Side-chain replacements in an antibody Fv against a HicB-like antitoxin

Target, a HicB-like antitoxin domain-containing protein: MKNLTFPIAIEPGSADHAFGVIVPDIPGCYAAGDTLEEAYANAKEAIEAHLDVLLDEGLPIPARRTLQEHRRNPDYADFTWGLVATRNIPALKKAVRINISLPEALVQEIDAYAQARGMSRSAFLALAAEHEMAEA

Starting antibody Fv: VH: EVQLVQSGAEVKKPGSSVKVSCKASGGTSSDDIISWVRQAPGQGLEWMGVIFIILGKTDYAQKFQGRVTITADESTSTAYMELSSLRSEDTAVYYCARGYPNWWSLDLDYWGQGTLVTVSS VL: NFMLTQPHSVSESPGKTVTISCTRSSGKIRYSYVQWYQQRPGSAPTTVIYKNKERPSGVPDRFSGSIDSSSNSASLTISGLKTEDEADYYCQSVDDNPRYIVFGGGTKLTVL

Computed backbone of the complex, before any changes:
Amino acid sequence: MKNLTFPIAIEPGSADHAFGVIVPDIPGCYAAGDTLEEAYANAKEAIEAHLDVLLDEGLPIPARRTLQEHRRNPDYADFTWGLVATRNIPALKKAVRINISLPEALVQEIDAYAQARGMSRSAFLALAAEHEMAEA
Amino acid sequence: EVQLVQSGAEVKKPGSSVKVSCKASGGTSSDDIISWVRQAPGQGLEWMGVIFIILGKTDYAQKFQGRVTITADESTSTAYMELSSLRSEDTAVYYCARGYPNWWSLDLDYWGQGTLVTVSS
Amino acid sequence: NFMLTQPHSVSESPGKTVTISCTRSSGKIRYSYVQWYQQRPGSAPTTVIYKNKERPSGVPDRFSGSIDSSSNSASLTISGLKTEDEADYYCQSVDDNPRYIVFGGGTKLTVL
């Protein structure tokens, strides 16, 4: 999985407001900093935290528009633009509990096969699903 | 111009639920941010939660966590707030308010007219 | 989580100037924007200041907003007070991720 890259729009700091960072593709994602470097670092953390929440809640990763597309928006005409690459956003690694229905005889066969190999029913099903998808 | 029109006043019994609707008209932006704010008689404004419509993401004030559910139907431009396990202290005017394209300030530029919810036995 | 603290009430004579304070308890006030809302009895709130100091169309220039980073506070200043300015005023800001909206407790402005 590739690192995700997000355009950011930067509002310069002033006496009464820090450098502000807006992530146009992630509504509600905002960061600030007393320096440009701090604002960039805080933006990366905010983007990654926002994506982690979306993934944990099973919500889609936001569609990303290009920097060129965003620069055409007049609401951002006076902003300075940058790009922030996230860390690798891992696929969900924690197990999810699901309820499924299978024929009773098949479940018995799966359990017998898995037990002979020292694996759980869930481990066998995950392995079988990965194997079948790889054959495609 | 954008207008937010809320559903009408409701009288509810303790322990029940209420679902207030908030329909946006005049606007077409799918990136709207809708907050719900209530005001008990004689009291100040109390933020309940927010939905980021295009993301389907919600955030709730801790006081209402577990009792409030905010949803949206993009096809009808309508947001909903459902408050469960009602008590007499939930008697209030409930407002929806819209964050417009300046979402990074999270200003609440457009307010609905308010929906009075009265909780009595 | 943070709080925004406002005085419970302020009063002043017509034509004078009043300042309503809004102090943030934690986090830097300059890291987000402050909005101010006016609420007359029986009405929904309306914005008088957004982004610390900006006025929406239709709000008179006698309304102004400011930020004092050293006291971690915002202020709403209303000059040339009119009887129509008598209302409740709320400041509002946001927390960092997750983004919580926080209102001040409100200030009742009385114009004598």

Binder residues carry the label HC (heavy chain) or LC (light chain), and unlabelled residues belong to the target. Numbering runs sequentially along each chain and follows no antibody scheme. All structures and outcomes here are computed predictions, untested by experiment.

The site has a polar side and a greasier side. On the polar side, CDR-L1 meets the target's Ser14 to Ala18 loop and Asp34, while LC Tyr33 and LC Lys51 engage Glu11. On the other, CDR-H2 and CDR-H3 cover the loop at Pro27 and Gly28 and the strand residues Ile22 and Tyr30. Each variant is built on, and compared with, the best design so far, called the template.

1. The predicted annotation for HC Phe52 to Leu with HC Ile54 to Met is affinity-neutral. Both new side chains still rest on Pro27, although HC Leu52 gives up Gly28 and LC Lys53 loses its salt bridge to Asp16. Pro27 seems to accept various nonpolar partners. A tie leaves the template unchanged.

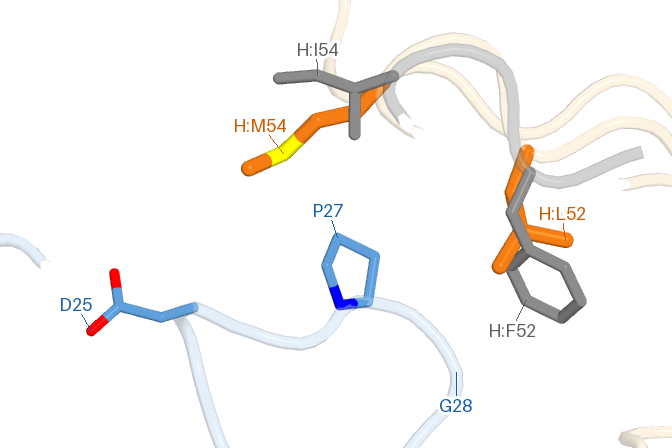
HC Phe52 to Leu and HC Ile54 to Met near Pro27 and Gly28, with old side chains gray, new ones orange and target residues blue. Each close-up shows one of several predicted models, with close polar atoms joined by dashes; a bond that most other predictions lack is treated as absent in the text.

2. After LC Lys28 to Arg and LC Arg30 to Gln, the binder is predicted to bind far more loosely. Both original residues form salt bridges with Asp34, and LC Arg30 also lies against His17 and Ala18 and hydrogen-bonds to the Ser14 and Ala18 backbones. The variant cannot be placed reliably. The lost charge is a plausible cause, but the replacements are not separated here.

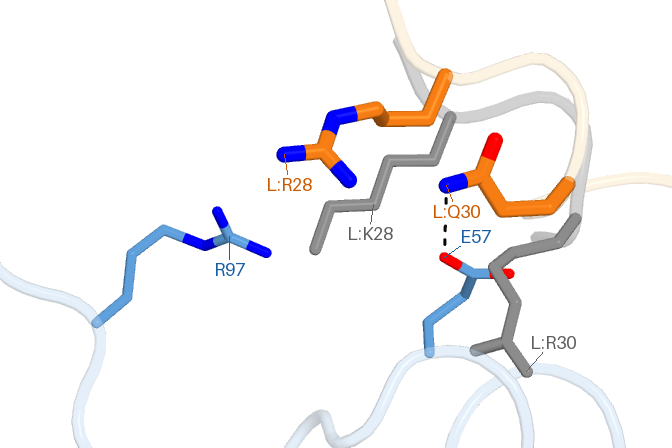
LC Lys28 to Arg and LC Arg30 to Gln near Glu57 and Arg97, with the template overlaid on the variant's pose.

3. The computed binding call for LC Tyr31 to Trp is a large loss. The tyrosine fits against Ala18, Ala32, Gly33 and Asp34 and hydrogen-bonds to Asp34. With tryptophan, no dependable binding mode emerges. Its wider, rigid ring, lacking the hydroxyl, may fit this surface poorly.

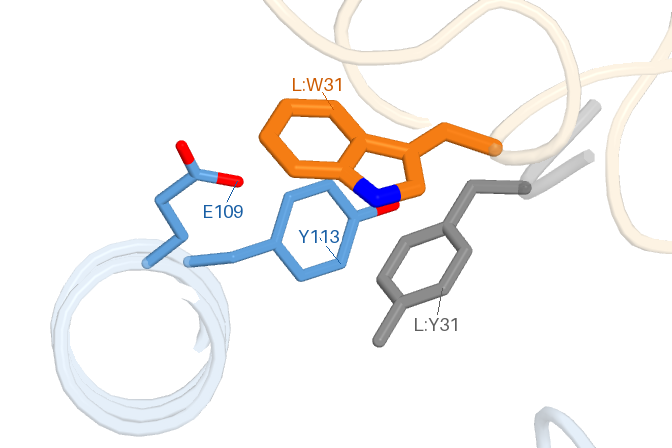
LC Tyr31 to Trp near Glu109 and Tyr113, with the template overlaid on the variant's pose.

4. If HC Trp103 to Met and LC Arg30 to Gly are made, the binder is expected to bind worse. The ring covering Pro27 and Gly28 disappears along with the arginine's bridge to Asp34, and the docking becomes uncertain. Either loss could be responsible.

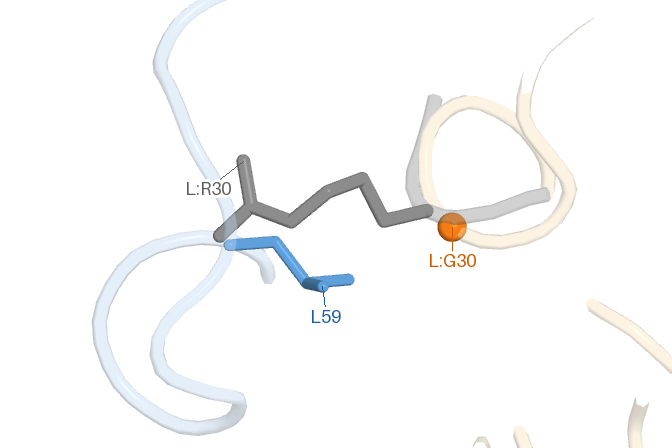
LC Arg30 to Gly near Leu59, with the template overlaid on the variant's pose.

5. The binder bearing HC Phe52 to Trp and LC Arg30 to Gln is predicted to stick far worse than the template. A larger ring replaces the one on Pro27 and Gly28, and neutral glutamine cannot form a salt bridge with Asp34. The new contacts are too uncertain to read, but the glutamine, shared with variant 2, is a suspect.

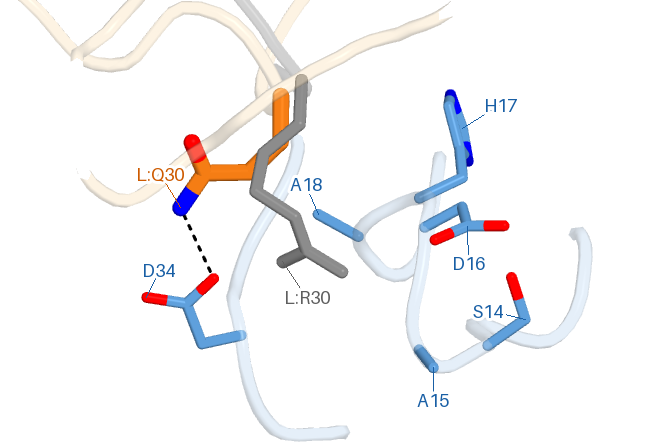
LC Arg30 to Gln beside the Ser14 to Ala18 loop and Asp34.

6. The predicted annotation for HC Trp103 to Pro is affinity-reducing. Tryptophan lies on Pro27 and Gly28, whereas the proline variant has no trustworthy placement. Proline also restricts the backbone and removes its amide hydrogen, so the cost may come from distorting CDR-H3 more than from losing the ring.

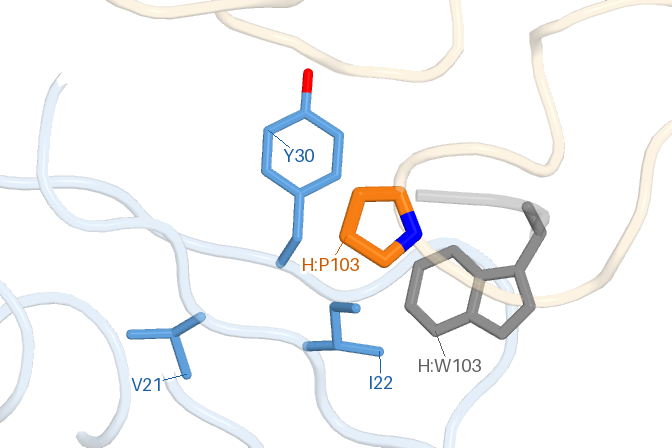
HC Trp103 to Pro near Val21, Ile22 and Tyr30, with the template overlaid on the variant's pose.

7. After HC Trp104 to Met, the binder is expected to bind about as before. Tryptophan touches Ile22, Tyr30 and Tyr76, while methionine settles on Gly20 and Ile22, and HC Ile54 leaves Pro27. A flexible hydrophobic side chain apparently serves on this strand surface too. The template keeps its tryptophan.

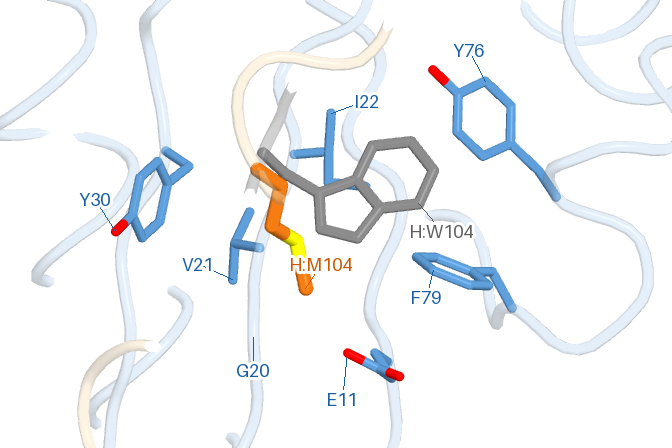
HC Trp104 to Met among Gly20, Ile22, Tyr30 and Tyr76.

8. The computed binding call for LC Arg30 to Asp is a large loss. The arginine links the Ser14 to Ala18 loop with Asp34, and without it the Fv finds no convincing position. Aspartate is probably too short to span that gap and may repel Asp34. This lone replacement shows that the position matters in itself.

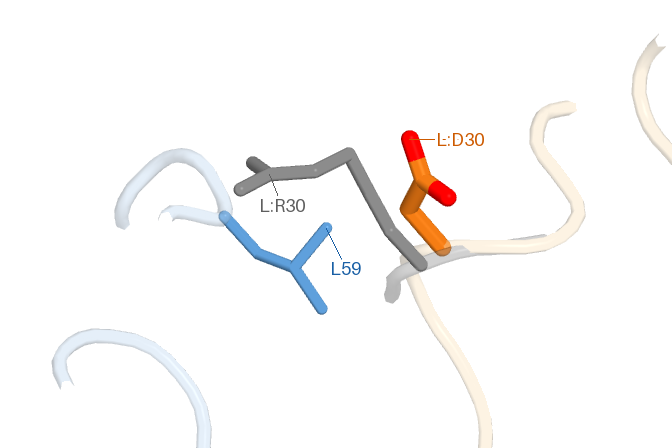
LC Arg30 to Asp near Leu59, with the template overlaid on the variant's pose.

9. If HC Lys57 to Arg is made, the binder is predicted to bind better. Lysine only grazes Val53, Glu57 and Leu59. Arginine hydrogen-bonds to His50 and lies along Val53 and Leu54 on a target helix. The charge is unchanged, so the gain probably comes from the longer reach and the flat, hydrogen-bonding guanidinium group. This variant becomes the template.

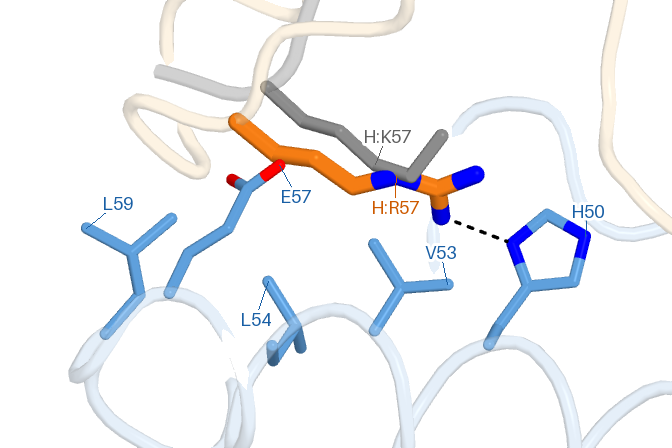
HC Lys57 to Arg beside His50, Val53 and Leu54.

10. The binder bearing LC Lys28 to Arg is predicted to stick about as well as the template. Either side chain bridges to Asp34, though LC Tyr31 loses a hydrogen bond to that residue's backbone. This tolerance suggests that LC Arg30 to Gln caused the damage in variant 2. The lysine stays.

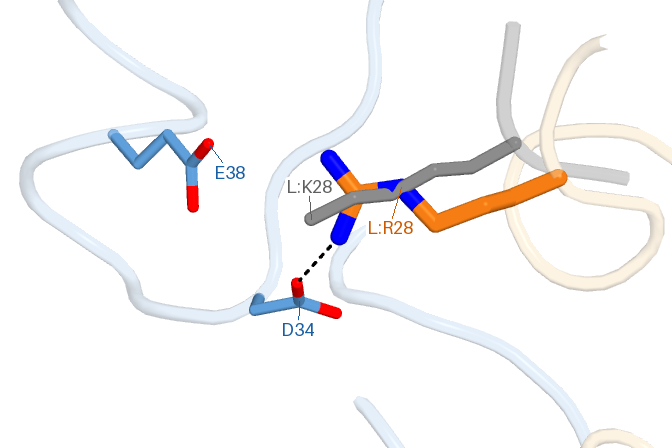
LC Lys28 to Arg beside Asp34 and Glu38.

11. The predicted annotation for HC Asp59 to Lys with LC Tyr33 to Trp is affinity-reducing. HC Asp59 only brushes Val53, and the lysine finds no lasting partner. LC Trp33 sits against Glu11 and His17 but lacks the tyrosine's hydrogen bond to Glu11, while LC Arg99 gains contact with Tyr30. The missing hydroxyl is a likely cause, although the charge reversal may contribute.

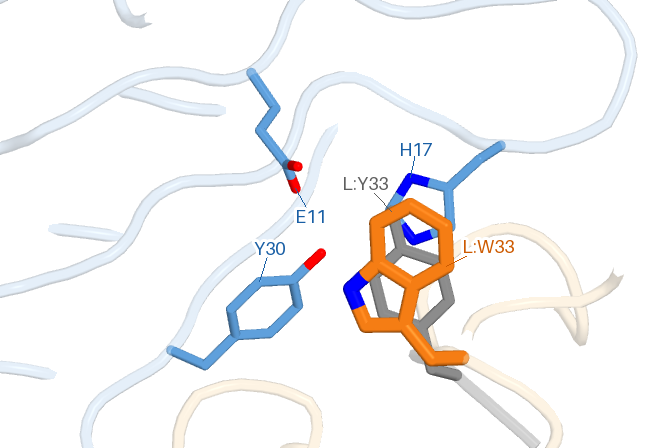
LC Tyr33 to Trp among Glu11, His17 and Tyr30.

12. After HC Arg57 to His and LC Arg30 to Leu, the binder is expected to bind much more loosely. Its position on the target is left in doubt. Histidine probably lacks the reach to His50 and Leu54, and the leucine side chain offers neither a charge for Asp34 nor a donor for Ser14. Their shares of the loss are unknown.

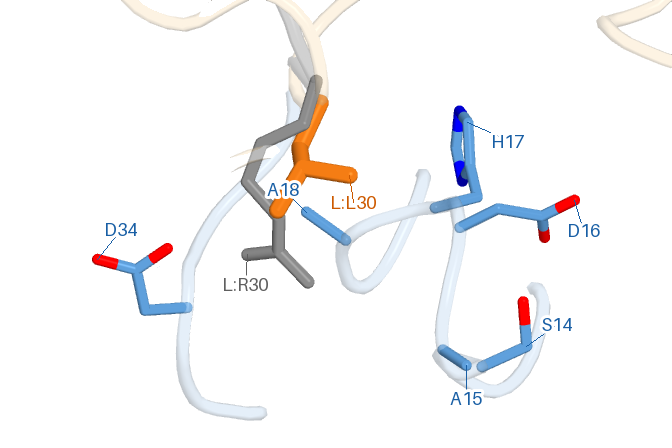
LC Arg30 to Leu beside Ser14, His17, Ala18 and Asp34.

13. The computed binding call for HC Leu55 to Tyr with LC Tyr31 to Ser is a loss. HC Tyr55 retains the leucine's contacts with Leu54 and Pro62 but drops Pro27. In this template LC Tyr31 covers Ala18 and Ala32 through Asp34 and hydrogen-bonds to Asp34 and Glu38, whereas serine merely skims His17 and Ala32. Serine looks too short, though both positions lose contact.

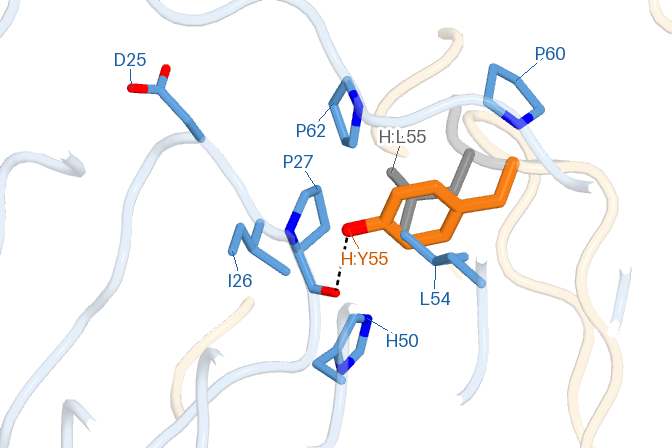
HC Leu55 to Tyr among Pro27, Leu54 and Pro62.

14. If HC Phe52 to Ile and LC Lys28 to Asn are made, the binder is predicted to bind worse. Isoleucine leaves Gly28 and hardly reaches Pro27, and asparagine gives up the salt bridge to Asp34. A new hydrogen bond from LC Arg30 to the Ala15 backbone evidently does not compensate. Lost charge, poorer packing or both may explain the result.

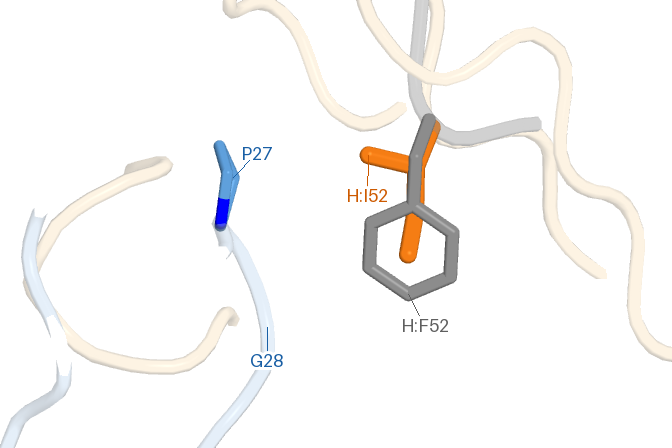
HC Phe52 to Ile beside Pro27 and Gly28.

15. The binder bearing LC Arg30 to Trp is expected to stick less well than the template. The Fv docks differently, with tryptophan against Leu54, Leu59 and Pro60 and hydrogen-bonded to the Pro60 backbone. These contacts seem a poor exchange for the arginine's hold on Ser14, His17, Ala18 and Asp34.

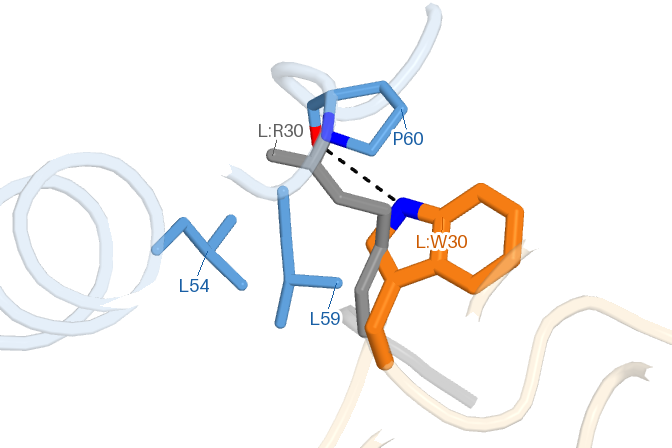
LC Arg30 to Trp near Leu54, Leu59 and Pro60, with the template overlaid on the variant's pose.

16. The predicted annotation for LC Tyr31 to Arg with LC Pro98 to Phe is affinity-enhancing. Arginine trades the tyrosine's packing and hydrogen bonds for salt bridges to Asp34 and Glu38. In CDR-L3, where proline had no consistent contact, phenylalanine covers Tyr30, Ala31 and Ala32. The Fv shifts: HC Asn102 reaches Asp75, HC Trp104 meets His17 and hydrogen-bonds to Glu11, and LC Arg30 loses its packing against Ala18. A cation suits the acidic patch and a ring suits the strand, so either replacement could drive the gain. Both enter the template.

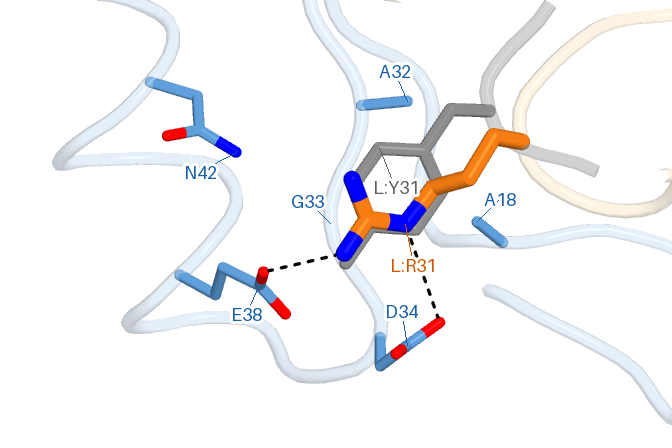
LC Tyr31 to Arg among Ala18, Ala32, Asp34 and Glu38.

17. After HC Phe52 to Thr and HC Trp103 to Ser, the binder is predicted to bind more tightly. Threonine touches Pro27 where phenylalanine touched Gly28. In the shifted template HC Trp103 only grazes Ile22 and Tyr30, as does serine. Elsewhere HC Asp31 gains Pro27, HC Ile33 gains Tyr30 and HC Asn102 hydrogen-bonds to Tyr76, while HC Trp104 leaves His17 and Ala18 and LC Lys53 releases Asp16. The replaced residues' own contacts do not explain the gain, but smaller side chains may let their neighbours settle closer. Both replacements are kept.

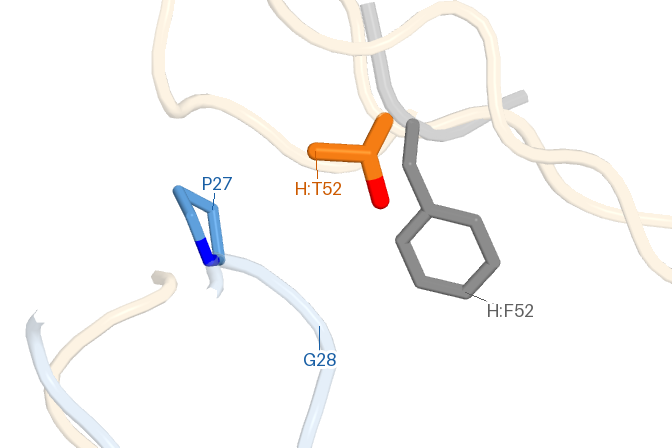
HC Phe52 to Thr beside Pro27 and Gly28.

Variant 17 is the best overall and is predicted to bind far better than the start. It carries HC Phe52 to Thr, HC Lys57 to Arg, HC Trp103 to Ser, LC Tyr31 to Arg and LC Pro98 to Phe.

Final design: VH: EVQLVQSGAEVKKPGSSVKVSCKASGGTSSDDIISWVRQAPGQGLEWMGVITIILGRTDYAQKFQGRVTITADESTSTAYMELSSLRSEDTAVYYCARGYPNSWSLDLDYWGQGTLVTVSS VL: NFMLTQPHSVSESPGKTVTISCTRSSGKIRRSYVQWYQQRPGSAPTTVIYKNKERPSGVPDRFSGSIDSSSNSASLTISGLKTEDEADYYCQSVDDNFRYIVFGGGTKLTVL

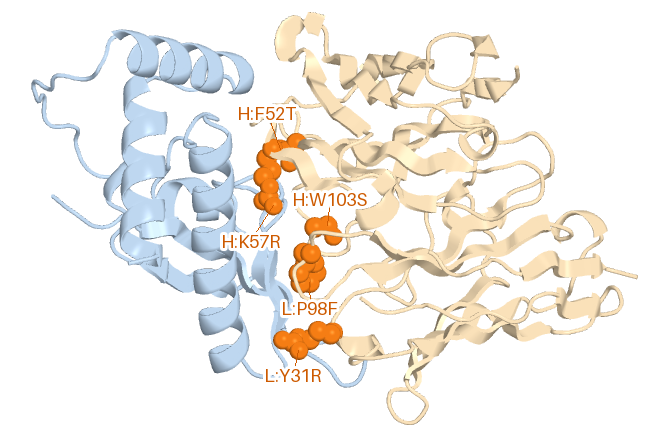
The final complex, with the target pale blue, the binder pale orange and side chains that differ from the start as orange spheres.

The predictions favor long, positively charged side chains facing Asp34 and Glu38. LC Arg30 is the clearest case, since every variant replacing it fares worse. LC position 28 accepts lysine or arginine, and LC Arg31, introduced together with LC Phe98, pairs with Glu38 in the final model. Glu11 is met by a hydroxyl from LC Tyr33 and a charge from LC Lys51, while the helix at His50 and Val53 prefers arginine to lysine at HC position 57.

On the strands, the favored designs present hydrophobic side chains: LC Phe98 over Tyr30 through Ala32, and HC Trp104 over Ile22, where methionine does about as well in the starting design. Small polar residues at HC positions 52 and 103 are favored as a pair once the Fv has shifted. The predictions argue against proline at HC position 103 and tryptophan at LC position 31. On the weaker evidence of paired replacements, they also discourage asparagine at LC position 28, serine at LC position 31 and tryptophan at LC position 33.